Q: The target is a response regulator receiver domain-containing protein from Flavobacteriaceae.

Target sequence: MKKFNTILLIDDDQATNEYHEIIINLAGVANNIHSVTSGQEGLDYLTSKGNYNGQEDSYPQPDLIFLDINMPAMNGFEFMIEYDKLDASQKGRHIVVMLTSSLNPDDKARAADNNNIKDFMDKPLSKAMVLELREKFLP

Starting minibinder: QTEKELEAAIFQLFTEIRRGFENTGNWEELRGAIKRLAALVEDGEDDDDDDDDIRELLFIFIYYIYLLIIQRQ

Modelled complex:
Amino acid sequence: MKKFNTILLIDDDQATNEYHEIIINLAGVANNIHSVTSGQEGLDYLTSKGNYNGQEDSYPQPDLIFLDINMPAMNGFEFMIEYDKLDASQKGRHIVVMLTSSLNPDDKARAADNNNIKDFMDKPLSKAMVLELREKFLP
Amino acid sequence: QTEKELEAAIFQLFTEIRRGFENTGNWEELRGAIKRLAALVEDGEDDDDDDDDIRELLFIFIYYIYLLIIQRQ
């Protein structure tokens, strides 16, 4: 079975990141999992800046990003505005899946309008949901 | 439906425990929370294989919390 090489979790709630790491490991769909707790830290990870400067071997580029919408300072949609500005060499081939605690039509429509957002899902992730994502993106 | 509701309850309880542990480190609160989580799974348990994923998650969750306790010492 194919696995994602690296999944990046972007969520301001460390408890949620830890829960999702357990779920992803239980499903056995990833070789590596990293998490960050802000949109800016996520951008720093992807661009190898700040605490990630010179650390590319320890913090590989993700195949899959789980991105929380509701974060202080830089919410998930604001993160995507900055992400969309990155040049092609920095963006690589990331699958971005947005996560939300509440599915509402405005957020769903806004996610659908961004070609870089590949899916929009409710929290929490389940084992079944991450297995479905593997099937969808790594057939 | 019951499995999705149980998963949501486990997620909510896990995150409450993890946040509370970060703030207090109170061993007795943690033990009580683990007992409540275990009781929640037992109360909703069916007699078929579909509950094995929930039980496995519970065991991993308890082990993870145990490791957090060890690391804080």

The structures and binding effects described here, however plausible, are computed rather than measured.

What happens on changing phenylalanine 14 to isoleucine, in the binder's first helix?

A: Predicted binding is much weaker. Phe14 rests against the target's Glu18, Tyr19 and Ile22, whereas the variant has no reliably modelled binding position. The smaller, branched side chain probably cannot replace the ring against this helix. The starting design remains the baseline.

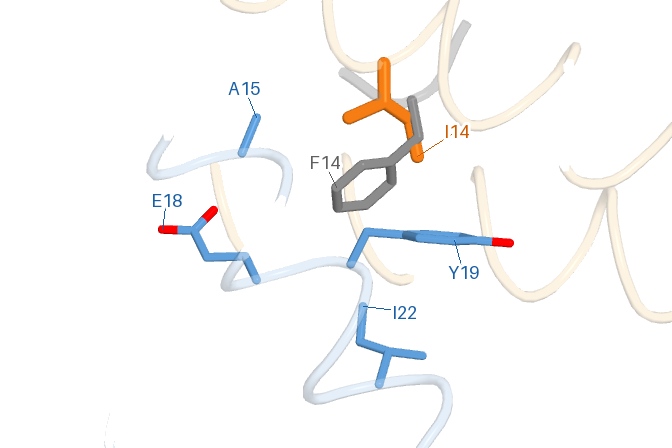
Phenylalanine 14 to isoleucine, with the old side chain gray, the new one orange, and target residues Ala15, Glu18, Tyr19 and Ile22 blue. Only one of the repeated predictions is pictured each time, with dashes for its possible hydrogen bonds; some don't hold up in repeat predictions, and the text doesn't count them.

Q: What about aspartate 53 to threonine, in the third helix?

A: It is predicted to be neutral, so the baseline stays. Asp53 forms a salt bridge with the target's Lys127, while threonine only grazes Lys127 and Leu26. That charge pair appears dispensable.

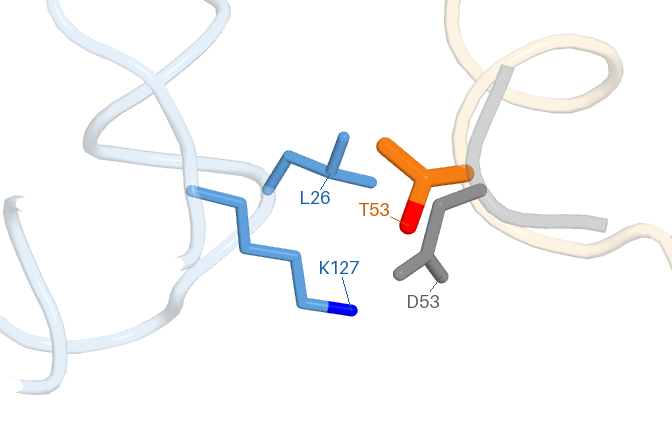
Aspartate 53 to threonine, beside target Leu26 and Lys127.

Q: And threonine 15 to isoleucine, in the first helix?

A: Predicted binding is about the same. Both side chains lie against the target's Ala15, so exchanging a hydroxyl for more hydrocarbon brings no new partner. The binder keeps Thr15.

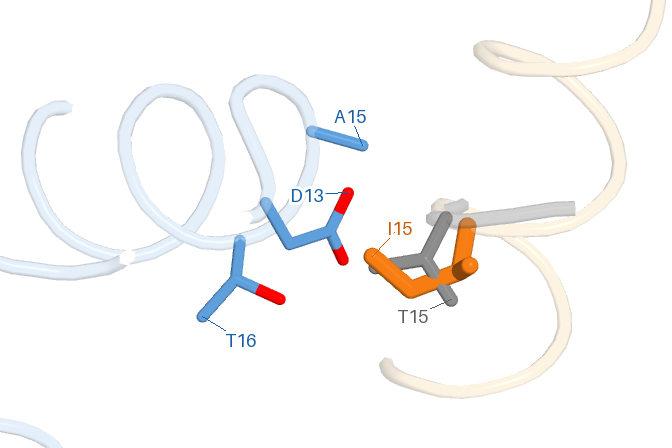
Threonine 15 to isoleucine, near target Asp13, Ala15 and Thr16.

Q: Further along that helix, how does glycine 20 to leucine fare?

A: The calculation neither favors nor disfavors it, and it is not kept. Leucine generally suits a helix better than glycine, but neither makes lasting contact with the target here.

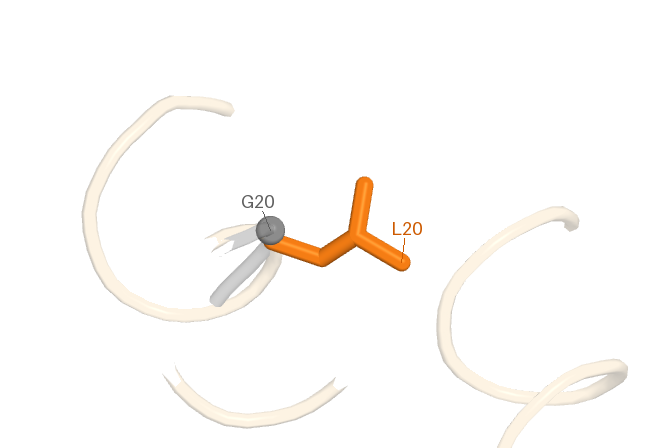
Glycine 20 to leucine, with no target residue close enough to show.

Q: What does aspartate 43 to asparagine do in the second helix?

A: This replacement is predicted to be neutral. Neither residue consistently reaches the target, which may be why removing the charge matters little. Asp43 stays.

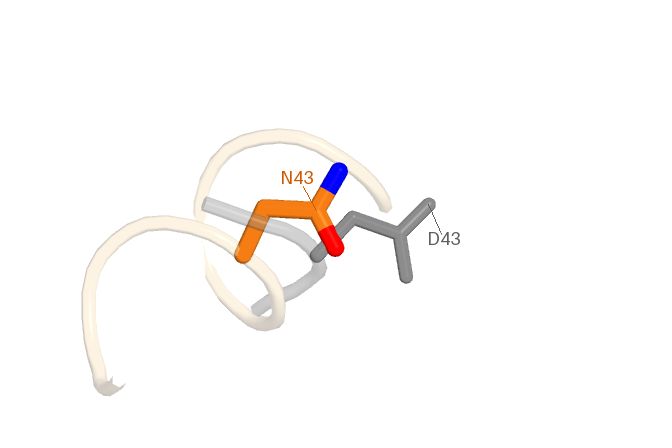
Aspartate 43 to asparagine, with no target residue nearby.

Q: Back in the first helix, what about arginine 19 to glycine?

A: It is predicted to weaken binding and is dropped. Arg19 makes a salt bridge with the target's Asp13, and with glycine the binder's placement becomes uncertain. Losing the charge pair could be responsible, as could glycine's tendency to loosen helices.

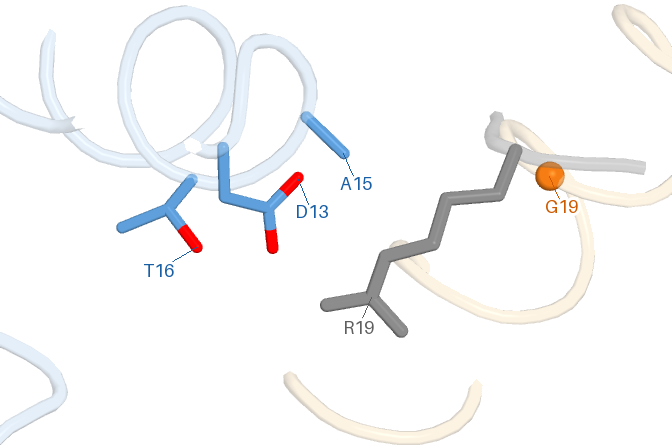
Arginine 19 to glycine, near target Asp13, Ala15 and Thr16.

Q: Suppose phenylalanine 11 to methionine, in the first helix, comes with isoleucine 60 to leucine, in the third?

A: The pair is disfavored by the calculation, so the baseline holds. Phe11 nestles against the target's Thr16, Tyr19 and Pro124, and the binder's Ile60 meets the target's Ile22. The variant yields no dependable model of the complex. Flexible methionine may fill the ring's space poorly, but the two effects cannot be separated.

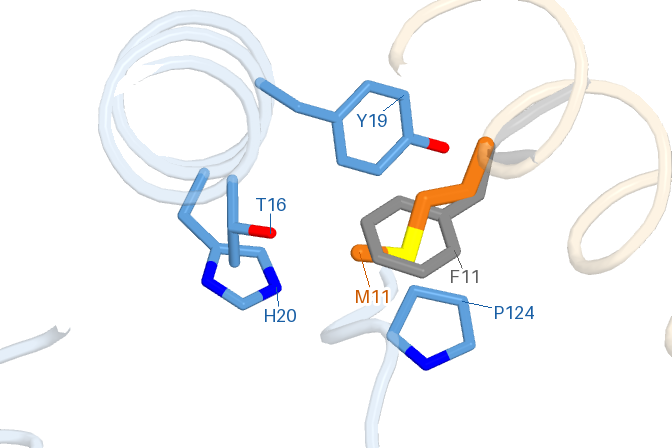
Phenylalanine 11 to methionine, among target Thr16, Tyr19, His20 and Pro124.

Q: How about glutamate 56 to arginine, in the third helix?

A: Predicted binding is essentially unchanged, and Glu56 stays. Glutamate leans on the target's Leu26, whereas arginine puts a positive charge near the target's Lys127. Repulsion might be expected, but it carries no evident cost.

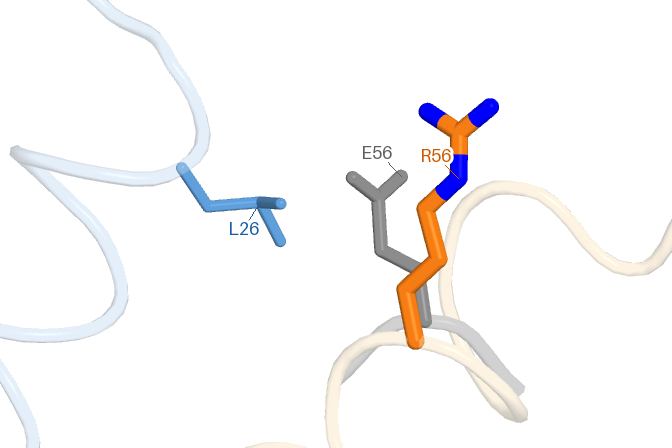
Glutamate 56 to arginine, beside target Leu26.

Q: What comes of lysine 4 to arginine, early in the first helix?

A: It is predicted to strengthen binding, and this variant becomes the baseline. Lys4 has no stable partner on the target. Arg4 forms a salt bridge with the target's Asp122, hydrogen bonds to the backbone of Asp122 and Pro124, and lies against Pro124. The charge is the same, so the gain probably reflects arginine's longer reach and its flat head bearing several hydrogen bond donors. Meanwhile, the binder's Phe14 loses contact with the target's Glu18.

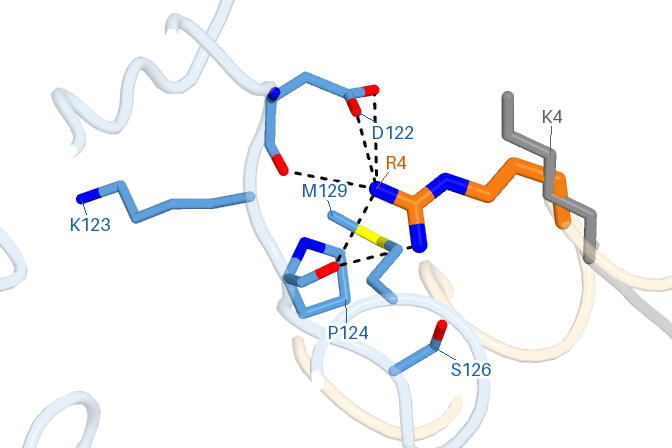
Lysine 4 to arginine, with target Asp122, Lys123, Pro124, Ser126 and Met129.

Q: What about alanine 8 to isoleucine with glutamate 22 to arginine, both in the first helix?

A: Together they are predicted to be neutral, and the baseline is unchanged. Ile8, like alanine, only brushes the target's Pro124, and Arg22 loses glutamate's faint contact with the target's Gln14. The binder's Phe14 regains the target's Glu18, without apparent benefit.

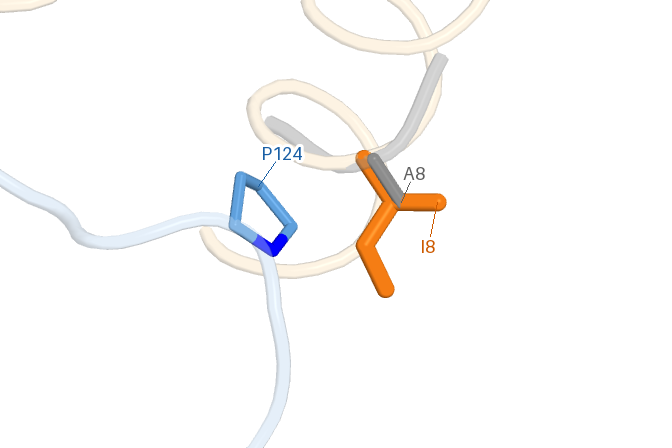
Alanine 8 to isoleucine, beside target Pro124.

Q: And glutamine 1 to methionine, in the opening loop, with threonine 15 to valine?

A: The calculation shows no clear preference, so neither is kept. Position 1 has no persistent target contact either way, and valine covers the target's Ala15 as the similarly shaped threonine does. The binder's Phe14 again picks up the target's Glu18.

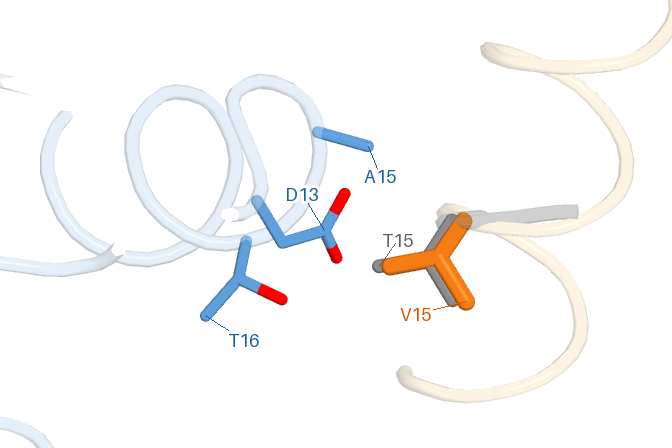
Threonine 15 to valine, near target Asp13, Ala15 and Thr16.

Q: What does tyrosine 64 to phenylalanine do in the third helix?

A: It is predicted to be neutral, and Tyr64 stays. Tyrosine hydrogen bonds to the target's Glu18 and rests on Ile22, while phenylalanine, lacking the hydroxyl, only skims both. The hydrogen bond seems to add little, although renewed contact between the binder's Phe14 and that glutamate could offset its loss.

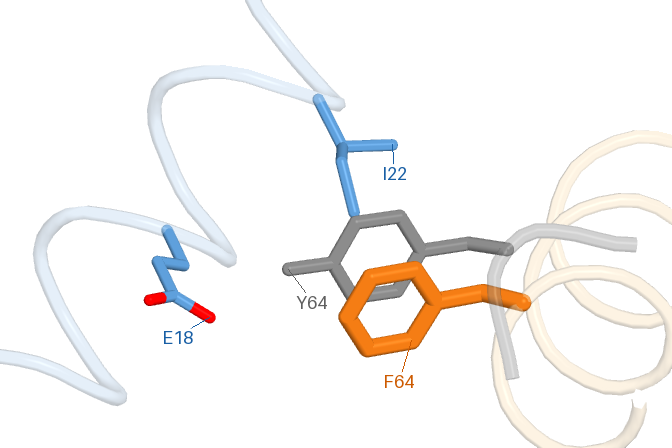
Tyrosine 64 to phenylalanine, beside target Glu18 and Ile22.

Q: In the same helix, how does phenylalanine 61 to leucine fare?

A: Predicted binding is much stronger, making this the new baseline. Both residues sit against the target's Tyr19 and Ile22. Nearby, the binder's Tyr64 gains packing against the target's Glu18, and the binder's Phe14 loses the target's Ile22. The smaller leucine may let the helices settle together more comfortably, but the contacts alone do not explain so large a gain.

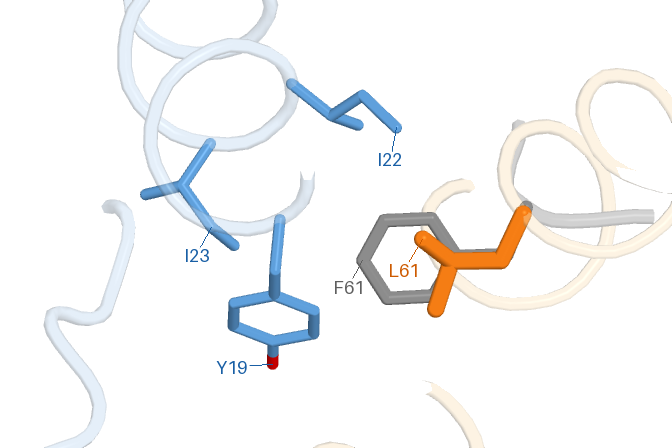
Phenylalanine 61 to leucine, with target Tyr19, Ile22 and Ile23.

Q: What about its neighbor, isoleucine 60 to tryptophan?

A: Predicted binding hardly changes. Isoleucine lightly touches the target's Ile22 and Leu26, and tryptophan makes fuller contact with Leu26. Extra bulk here apparently adds little, so Ile60 stays.

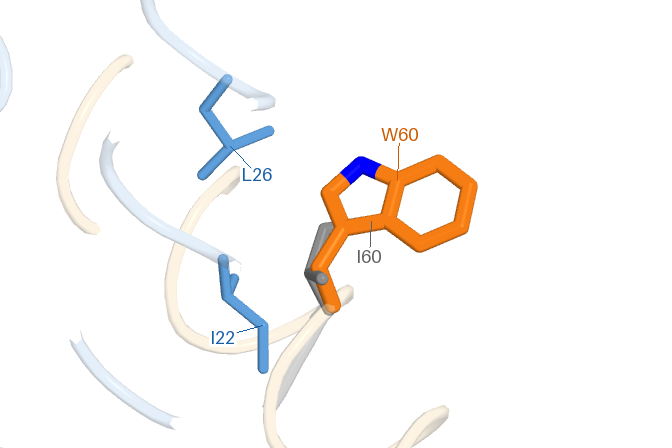
Isoleucine 60 to tryptophan, beside target Ile22 and Leu26.

Q: Suppose alanine 8 to isoleucine is paired with arginine 36 to lysine, in the second helix?

A: The pair is predicted to stabilize the complex, and both enter the baseline. Position 8 still only grazes the target's Pro124, and position 36 has no lasting target contact before or after. Elsewhere, the binder's Arg4 adds a hydrogen bond to the backbone of the target's Lys123, while its Tyr64 loses packing against the target's Glu18. A subtle shift around Arg4 may help, but neither replacement can be credited alone.

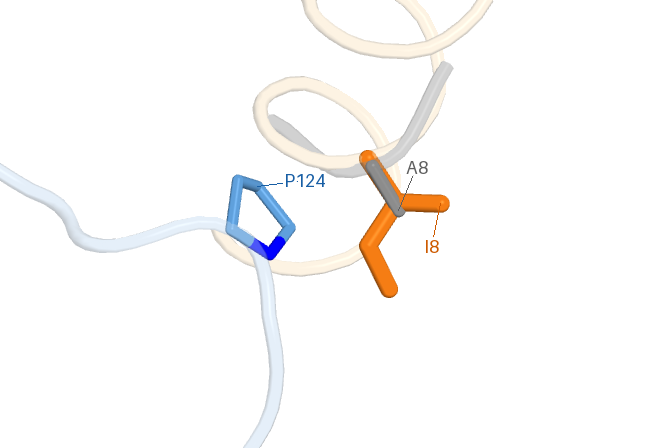
Alanine 8 to isoleucine, next to target Pro124.

Q: On this baseline, what does threonine 15 to valine do by itself?

A: It is predicted to be neutral and is not adopted. Valine preserves the contact with the target's Ala15, suggesting again that the hydroxyl is unnecessary. The binder's Arg4 stops packing against the target's Pro124, at no clear cost.

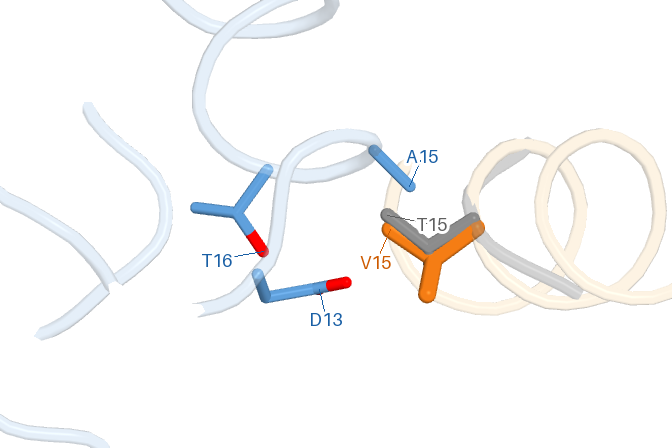
Threonine 15 to valine, with target Asp13, Ala15 and Thr16.

Q: Which design comes out best overall?

A: It combines lysine 4 to arginine, alanine 8 to isoleucine, arginine 36 to lysine and phenylalanine 61 to leucine. Its predicted binding is much stronger than the starting design's, and its interface is modelled with confidence.

Final sequence: QTERELEIAIFQLFTEIRRGFENTGNWEELRGAIKKLAALVEDGEDDDDDDDDIRELLFILIYYIYLLIIQRQ

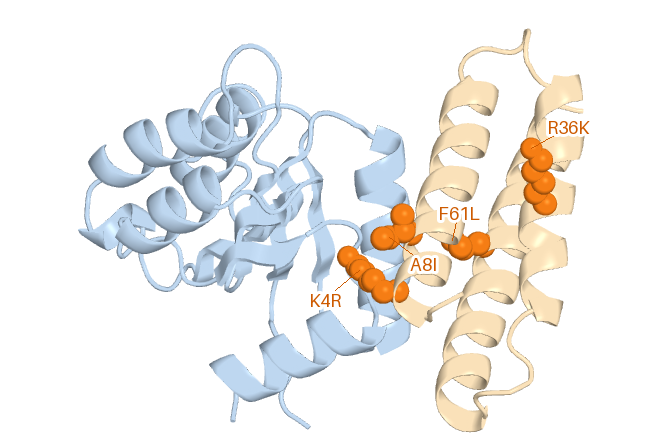
The whole final complex, with the target pale blue, the binder pale orange, and side chains that differ from the start as orange spheres.

Q: What does this target want from a binder?

A: The predictions favor a hydrophobic center with carefully sized side chains. The binder's Phe14 and Leu61 both meet the target's Tyr19, yet the ring is much preferred to isoleucine at 14, and leucine is much preferred to the ring at 61. The binder's Phe11 extends this patch to the target's Thr16 and Pro124, and its Leu57 covers the target's Ile23 and Leu26, though neither is varied alone.

Around that center, the predictions favor arginine at binder position 4, reaching the target's Asp122 and adjacent backbone, and at position 19, pairing with the target's Asp13. The binder's Arg18 also pairs with the target's Glu18, but its contribution is untested. Binder residues Ile8 and Lys36 are favored together, for unclear reasons.

The replacements at binder positions 15, 20, 43, 53, 56 and 64 make little predicted difference, as does tryptophan at 60. The changes to avoid, by these predictions, are isoleucine at 14, glycine at 19, and methionine at 11 combined with leucine at 60.